# Fitting an antibody Fv to a (2Fe-2S)-binding protein

The site on this (2Fe-2S)-binding protein posed a mixed chemical problem. Its acidic side chains were costly to withdraw from water without polar partners, while its loops combined nonpolar surface with histidines, whose rings can both pack and form hydrogen bonds. All structures and binding outcomes described here were computed, not measured.

Target sequence: MNAVIQINSADAREYVRGDDGWFAIGSLDEVFGARACRGIDIEGVKIGLFRVDDEIHALDDICTHGAALLSDGEFEGHEVECPLHAGLVDVRTGRALAAPVSRDTRHHETRVEADVLFVRVQP

Starting antibody Fv: VH: QVQLVQSGAEVKKPGASVKVSCKASGYIFLKYFIHWVRQAPGQGLEWMGRILPRRGKAKYAPRLQDRVTMTRDTSTSTVYMELSSLRSEDTAVYYCARNDDDGPGFKYWGQGTTVTVSS VL: DVVMTQSPLSLPVTLGQPASISCKSSQSLVNRYGIYLLNWFQQRPGQSPRRLIYEMSKRDSGVPDRFSGSGSGTDFTLKISRVEAEDVGVYYCMQHLKYPYTFGQGTRLEIK

The two are predicted to dock like this:
Amino acid sequence: MNAVIQINSADAREYVRGDDGWFAIGSLDEVFGARACRGIDIEGVKIGLFRVDDEIHALDDICTHGAALLSDGEFEGHEVECPLHAGLVDVRTGRALAAPVSRDTRHHETRVEADVLFVRVQP
Amino acid sequence: QVQLVQSGAEVKKPGASVKVSCKASGYIFLKYFIHWVRQAPGQGLEWMGRILPRRGKAKYAPRLQDRVTMTRDTSTSTVYMELSSLRSEDTAVYYCARNDDDGPGFKYWGQGTTVTVSS
Amino acid sequence: DVVMTQSPLSLPVTLGQPASISCKSSQSLVNRYGIYLLNWFQQRPGQSPRRLIYEMSKRDSGVPDRFSGSGSGTDFTLKISRVEAEDVGVYYCMQHLKYPYTFGQGTRLEIK
């Protein structure tokens, strides 16, 4: 279900697309602090950011099952639980792992350079 | 068609343990949480916890977490609920339930297993 | 734990007449997305529970349209527009906003 979501992100920052198509998000400490995941908004696209060991993964934050944000859910290891009905998604790939989530979640490219996180939003 | 078939009635003495099984068929066992809900005679429903068969990961109601264990056997598509240190108030019908494909949980229910705890 | 309180606990109804069951929660059941995480279940005599309503007002497939759910905040209502004989049973509300999931005590609907 693709319900209209009226959700205020905690992140009010506007990110600027670089000449190479990548958005500079911020240093890892600024982005995550003590958290393992968070939501951001890049040009109206709600993005969930997830830290798994030394890797950062980016997905569409809107749950493919229902109107909820994955970054608001319980996150453990590489699995995030949608807060609406507890479906699971593999944050490394966007693959649906447990019902009611059945469709894969779009993933976005990430890189870290000099402690700054960059995201490239997939079309 | 989704089916959840539970083991038969049990009679137990206080202090014993009971292990109720719930055999699943008609769907991909590993992809769906199984919840356990019990109902004492003439009483309402109490959620006991849930398990995800893919990892055997469980979450328990705080009231029961010291006495309940949920496990699964992926080779037989079966989930188990074990309740230890039984008391007379544990006398109830125990249900397993599965969530919907597209909606909120508790769509499909097992037939129930009566557990009677008496001296 | 979120406490769910149903009233009445016993509801005798004449066939063909409406029935209304109240459920109140000890805290709001709306999540930050505007969705109420409240379900209604029916348990006919001798049977397992059956889900009727999810997300406060959405009817499950195969549930007759004489059943409807409504509410806001902490106050929720299940209505049966015209009670039929097969509606005899116990009705439960349940919240799944917070663990542990909790049920109301049930409302026994009987034909008088």
């Amino acid at each position: 279900m693709n319900a209209v979501i009226q959700i205020n992100s905690a992140d009010a920052r506007e990110y600027v697309r670089g000449d190479d198509g990548w958005f500079a998000i911020g240093s890892l400490d600024e982005v995550f602090g003590a958290r393992a995941c968070r939501g951001i908004d890049i040009e109206g696209v709600k993005i969930g950011l997830f830290r798994v060991d030394d890797e950062i993964h980016a997905l569409d934050d809107i749950c493919t099952h229902g109107a909820a944000l994955l970054s608001d859910g319980e996150f453990e290891g590489h699995e995030v639980e949608c807060p609406l009905h507890a479906g699971l998604v593999d944050v490394r790939t966007g693959r649906a792992l447990a019902a009611p989530v059945s469709r894969d979640t779009r993933h976005h490219e990430t890189r870290v350079e000099a402690d700054v996180l960059f995201v490239r939003v997939q079309p | 068609q989704v089916q959840l078939v539970q083991s038969g009635a049990e009679v137990k003495k206080p202090g014993a343990s009971v292990k109720v099984s719930c055999k699943a068929s008609g769907y991909i066992f590993l992809k769906y949480f199984i919840h356990w809900v019990r109902q004492a005679p003439g009483q309402g429903l109490e959620w006991m916890g849930r398990i995800l068969p893919r990892r055997g990961k469980a979450k328990y109601a705080p009231r029961l977490q010291d006495r309940v264990t949920m496990t699964r056997d992926t080779s037989t598509s079966t989930v188990y609920m074990e309740l230890s240190s039984l008391r007379s108030e544990d006398t109830a019908v125990y249900y397993c339930a599965r969530n919907d494909d597209d909606g909120p949980g508790f769509k499909y229910w097992g037939q129930g297993t009566t557990v009677t705890v008496s001296s | 734990d979120v406490v769910m309180t149903q009233s009445p606990l016993s509801l005798p109804v004449t066939l063909g007449q409406p029935a209304s069951i109240s459920c109140k929660s000890s805290q709001s059941l709306v999540n930050r997305y505007g969705i109420y995480l409240l379900n209604w279940f029916q348990q006919r005599p001798g049977q397992s529970p059956r889900r009727l309503i999810y997300e406060m007002s959405k009817r499950d497939s195969g549930v007759p349209d004489r059943f409807s759910g409504s509410g806001s905040g902490t106050d929720f209502t299940l209505k049966i527009s015209r009670v039929e004989a097969e509606d005899v049973g116990v009705y439960y509300c349940m919240q799944h906003l917070k663990y542990p999931y909790t049920f109301g005590q049930g409302t026994r609907l009987e034909i008088k």

HC and LC denote the binder's heavy and light chains, each numbered sequentially. In the starting model, HC Arg50, Arg54, Arg55, Lys57 and Lys59 of CDR-H2 formed salt bridges with the target's glutamates. CDR-H1 lay against target Ala99, CDR-L1 engaged target Asp72 and nearby nonpolar residues, and both chains reached target His85.

Step 1. In the double mutant HC F33Y with LC E55A, predicted binding was diminished. HC Phe33 in CDR-H1 had only grazed target Ala86 and Ala98, whereas LC Glu55 in CDR-L2 had made a hydrogen bond to target His85 that alanine could not supply. The variant could not be placed reliably, and neither mutation could be blamed alone. The starting design was retained.

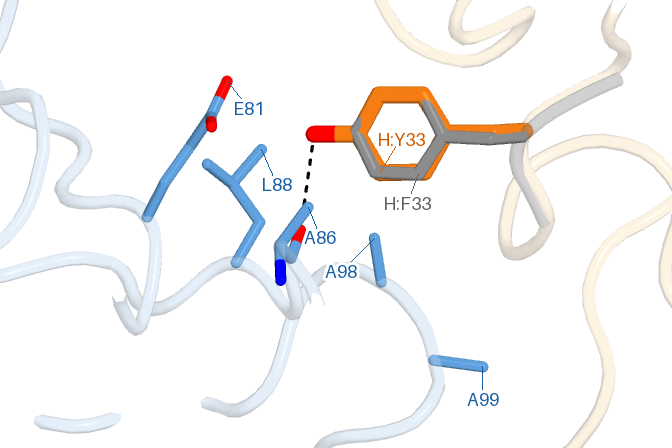
HC F33Y, with the old side chain gray, the new one orange, and target residues including Ala86, Leu88 and Ala98 blue. Only one of the repeated predictions is pictured each time, with dashes for its possible hydrogen bonds; the text counts only contacts that most of the models share.

Step 2. LC E55N versus the best design so far gave the predicted advantage to the existing design. No dependable arrangement emerged, but the shorter, neutral asparagine was probably a poorer partner for target His85. Together with the alanine variant, this suggested a role for glutamate's reach or charge.

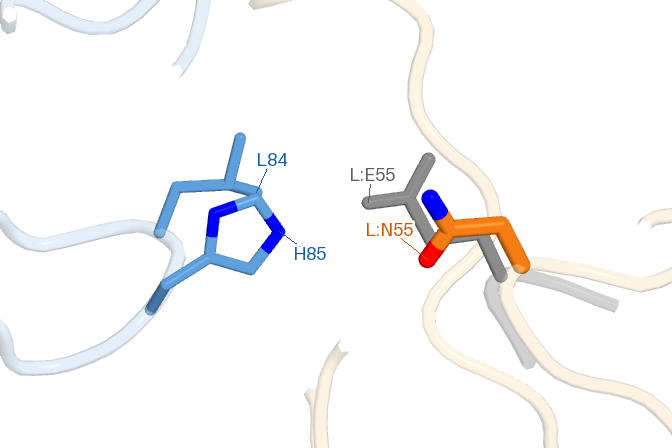
LC E55N with target Leu84 and His85.

Step 3. After HC D101F, the modelled interface was plausibly much less stable. HC Asp101 in CDR-H3 had made only marginal contact with target Ala99 and Pro100, and the variant's placement was uncertain, so contacts did not explain the loss. Exchanging a small carboxylate for an aromatic ring may have disturbed the loop's shape.

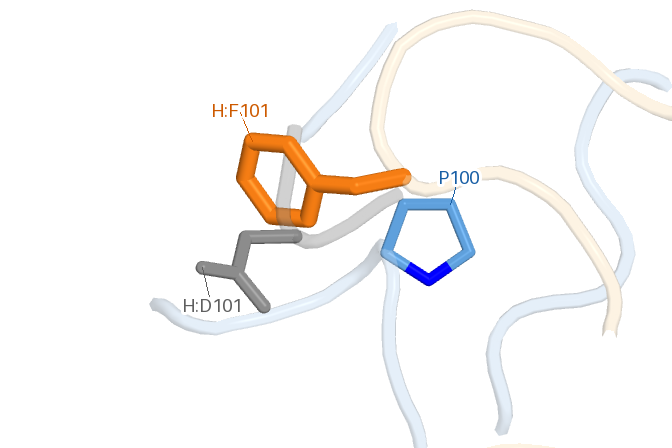
HC D101F with target Pro100.

Step 4. Benchmarked against the best design so far, HC R50N ranked lower for predicted binding. HC Arg50 had formed a salt bridge with target Glu81. Although the variant yielded no trustworthy complex, asparagine lacked both the length and the charge to reproduce that pairing, a likely reason for the decline.

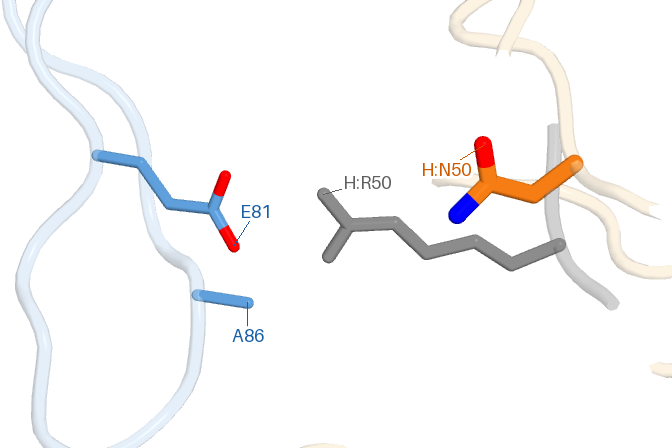
HC R50N with target Glu81 and Ala86.

Step 5. Under HC K31R and HC Y32F together, binding was predicted to be worse. In CDR-H1, Lys31 had shared a backbone-to-backbone hydrogen bond with target Ala99, against which HC Tyr32 rested. These conservative mutations could in principle have kept both contacts, and without a reliable model the loss remained unexplained.

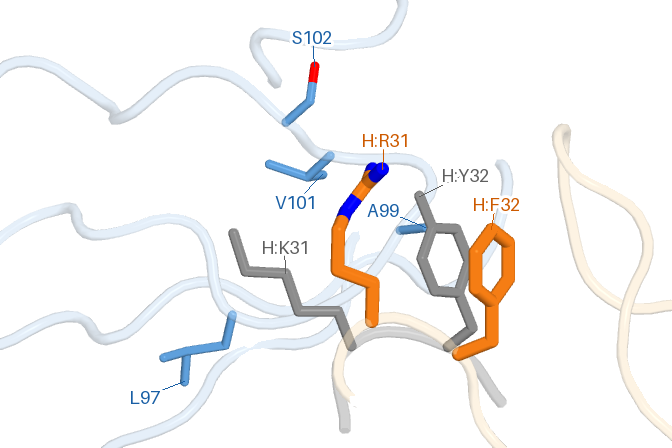
HC K31R and HC Y32F with target Leu97, Ala99, Val101 and Ser102.

Step 6. The computed binding call for HC G103T was a loss. HC Gly103 in CDR-H3 had brushed target His85 and Pro100, and the variant had no well-defined position on the target. A branched side chain may have restricted a backbone conformation available to glycine. The starting design still stood.

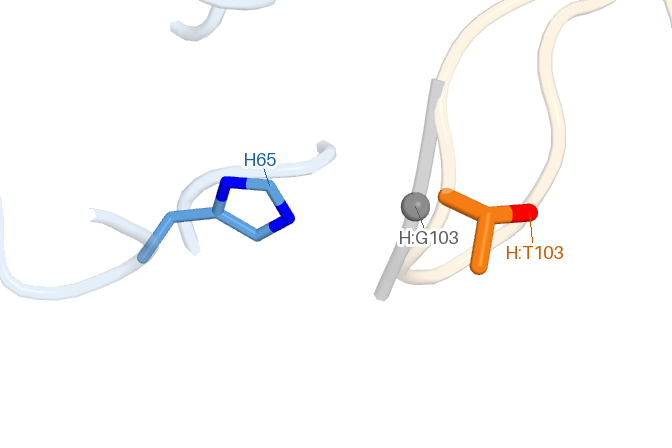
HC G103T with target His65.

Step 7. In the mutant combining HC R54Y and HC P104N, predicted binding was enhanced. In CDR-H2, tyrosine gave up arginine's salt bridge to target Glu79 but kept contact with target Leu97, a suitable surface for a ring. In CDR-H3, asparagine replaced proline's packing against target His85 with a hydrogen bond. Elsewhere, HC Phe33 settled against target Ala98, the HC Asp102 backbone bonded to target His85, and LC Tyr33 met target Leu84. The mutations' contributions could not be separated, and both were carried forward.

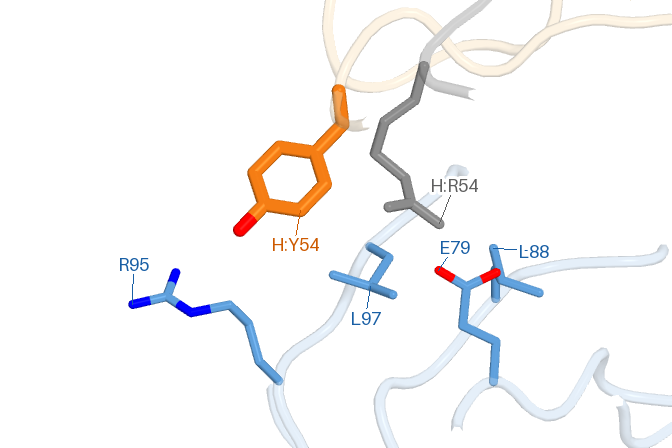
HC R54Y with target Glu79, Leu88, Arg95 and Leu97.

Step 8. Comparing HC G103N with the best design so far gave a large predicted advantage to the latter. Where glycine had lightly touched target His85 and Pro100, the asparagine variant offered no credible complex. Two different side chains had now fared worse here, suggesting a need for glycine's small size or flexibility.

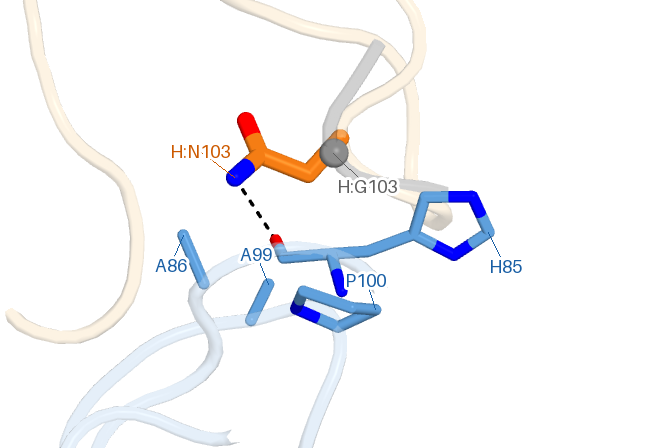
HC G103N with target His85, Ala86, Ala99 and Pro100.

Step 9. After HC K31M and HC R50Y, the predicted interface was plausibly far less stable. HC Lys31 had hydrogen-bonded to the target backbone at Ala96 and Ala99, and HC Arg50 had paired with target Glu81. New contacts could not be assigned with confidence. Removing two positive charges near an acidic surface was a reasonable explanation, consistent with step 4, although each mutation's share was unknown.

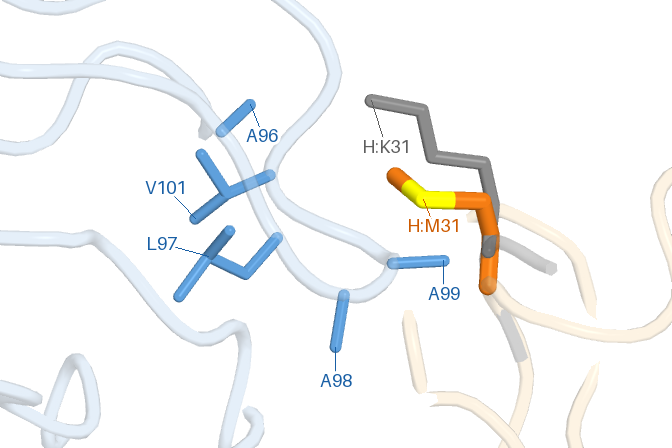
HC K31M with target Ala96, Leu97, Ala98, Ala99 and Val101.

Step 10. Set against the best design so far, LC Y99K ranked higher for predicted binding. This CDR-L3 tyrosine had lain against target Glu81 and hydrogen-bonded to it. Lysine instead formed salt bridges with both target Glu74 and Glu81, so a flexible cation apparently suited the acidic cluster better than a neutral ring. HC Asp102 also gained a hydrogen bond to target His65. The mutation was kept.

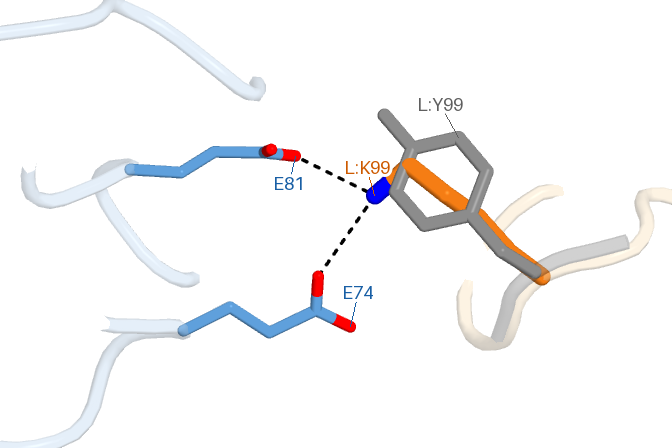
LC Y99K with target Glu74 and Glu81.

Step 11. Under HC R55H, computed binding was better. By this stage HC Arg55 in CDR-H2 had no persistent partner, whereas histidine hydrogen-bonded to target Glu79. HC Phe33 gained packing against target Leu88, as did HC Leu52 against target Leu97. The more compact side chain may have let the neighbouring nonpolar surfaces fit more closely, and it was carried forward.

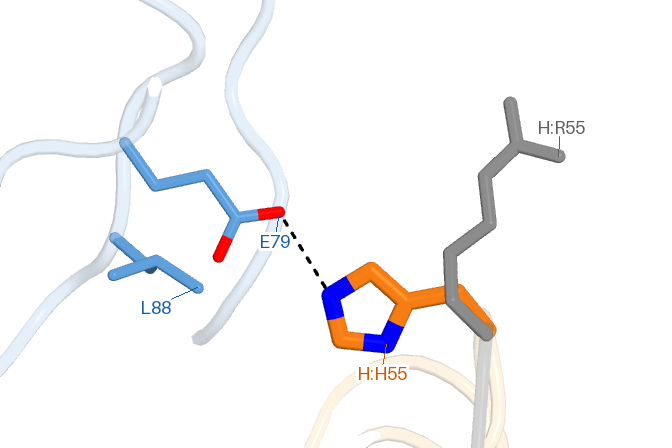
HC R55H with target Glu79 and Leu88.

Step 12. The predicted binding call for HC G103T, now in the updated design, was a loss. Threonine packed against target His85, which glycine had only skimmed, and the HC Asp102 backbone gained a hydrogen bond to target His65. However, HC Asn104 exchanged its hydrogen bond to target His85 for simple packing. The added contact apparently failed to repay that change, and glycine stayed.

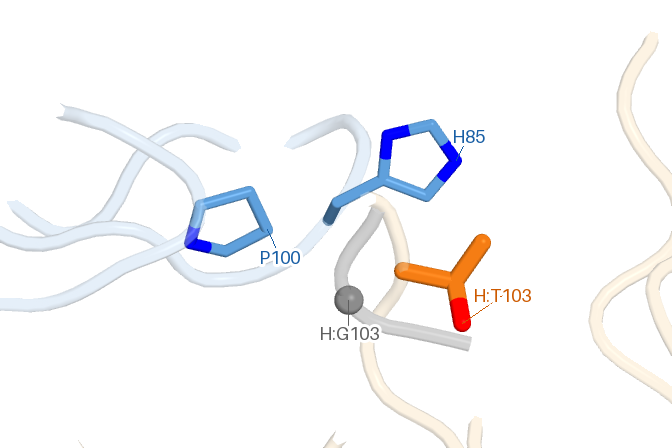
HC G103T with target His85 and Pro100.

Step 13. In mutant HC D102R, modelled binding was diminished. The backbone hydrogen bond from this CDR-H3 position to target His85 survived, but HC Phe33 lost contact with target Leu88. The larger, oppositely charged side chain may have shifted the fit, though the contacts gave no clear cause. Aspartate was retained.

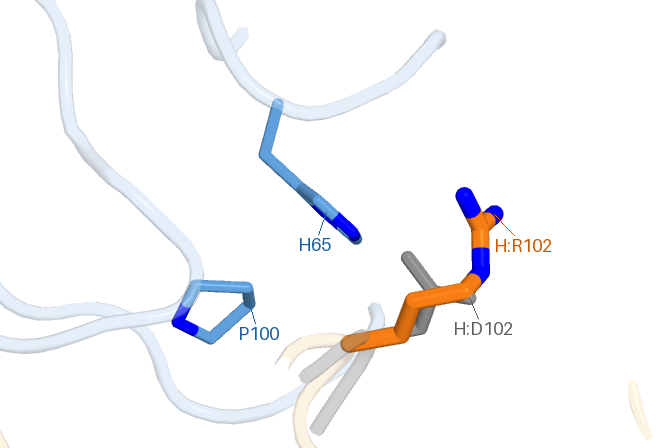
HC D102R with target His65 and Pro100.

Step 14. HC Y32F versus the best design so far was a tie in predicted binding. Either ring rested on target Ala99, suggesting that the hydroxyl was dispensable. The contact of HC Phe33 with target Leu88 and the HC Asp102 backbone bond to target His85 disappeared without evident cost. This cast suspicion on HC K31R in step 5, although the background differed. Tyrosine remained.

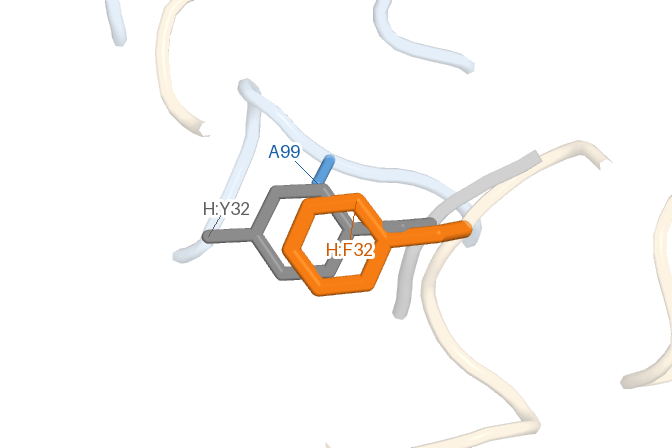
HC Y32F with target Ala99.

Step 15. After HC L30T, the modelled interface was plausibly as stable as before. Both leucine and threonine at this CDR-H1 position scarcely reached target Leu97, so their difference in polarity probably mattered little. The mutation was not adopted.

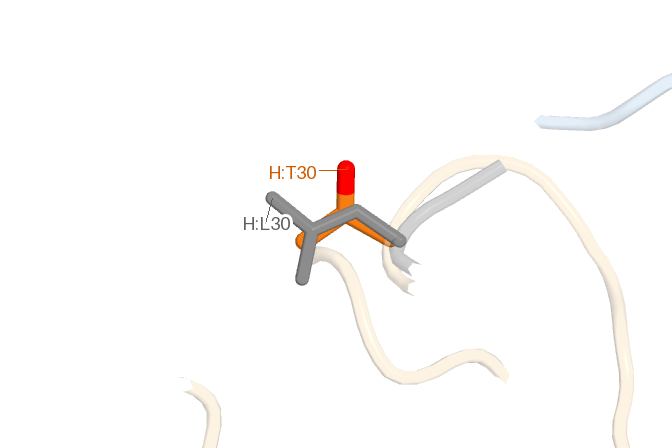
Close-up of HC L30T.

Step 16. Benchmarked against the best design so far, the variant with HC H55N and LC R32K ranked lower for predicted binding. HC Asn55 kept the hydrogen bond to target Glu79, and LC Lys32 in CDR-L1 kept both the packing and the salt bridge with target Asp72. HC Lys31 even regained a bond to the backbone of target Ala96. The contacts therefore did not account for the decline, and neither mutation was kept.

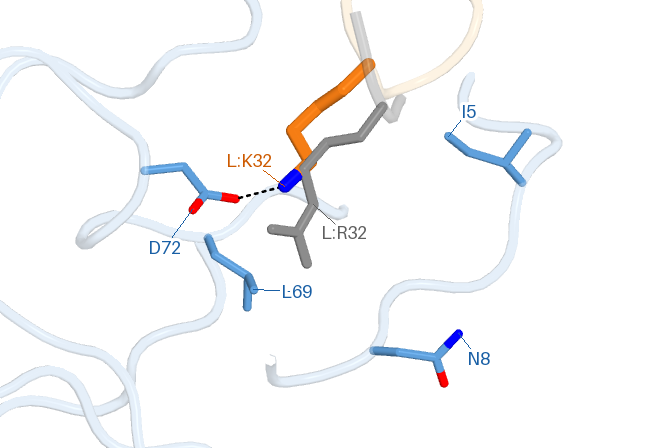
LC R32K with target Ile5, Asn8, Leu69 and Asp72.

The best design overall was that of step 11, carrying HC R54Y, HC R55H, HC P104N and LC Y99K. Its predicted binding ranked far above that of the start, and its interface was modelled with moderate confidence.

Final sequence: VH: QVQLVQSGAEVKKPGASVKVSCKASGYIFLKYFIHWVRQAPGQGLEWMGRILPYHGKAKYAPRLQDRVTMTRDTSTSTVYMELSSLRSEDTAVYYCARNDDDGNGFKYWGQGTTVTVSS VL: DVVMTQSPLSLPVTLGQPASISCKSSQSLVNRYGIYLLNWFQQRPGQSPRRLIYEMSKRDSGVPDRFSGSGSGTDFTLKISRVEAEDVGVYYCMQHLKKPYTFGQGTRLEIK

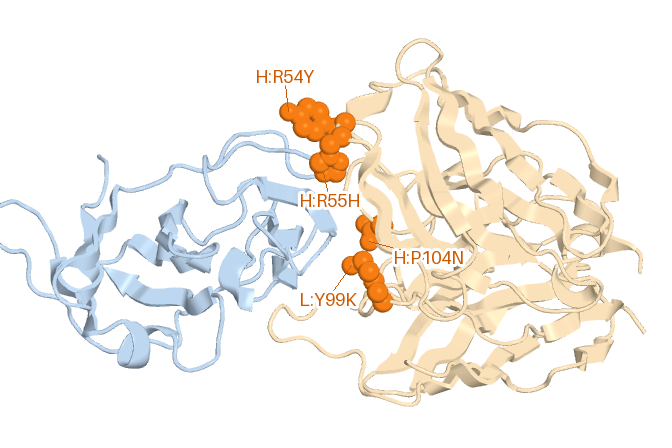
The whole final complex, with the target pale blue, the binder pale orange, and side chains that differ from the start as orange spheres.

Taken together, the predictions favored long cations where they could reach the target's carboxylates: HC Arg50 at Glu81 and LC Lys99 between Glu74 and Glu81, accompanied by HC Lys57, HC Lys59 and LC Arg32. Positive charge alone was insufficient, since histidine bonded to target Glu79 outperformed an unpaired arginine at HC position 55. Target His85 was best served by hydrogen-bonding partners, LC Glu55 and HC Asn104. Aromatic and aliphatic side chains covered the nonpolar surface, with HC Tyr32, Phe33, Leu52 and Tyr54 along target Leu97 to Ala99, and LC Tyr33 and Ile35 around target Leu84. The support for HC Tyr54 and Asn104 applied to them only as a pair. The predictions disfavored replacing HC Arg50 or LC Glu55 with short neutral residues, putting bulky residues in place of HC Asp101 or Asp102, and adding a side chain at HC Gly103.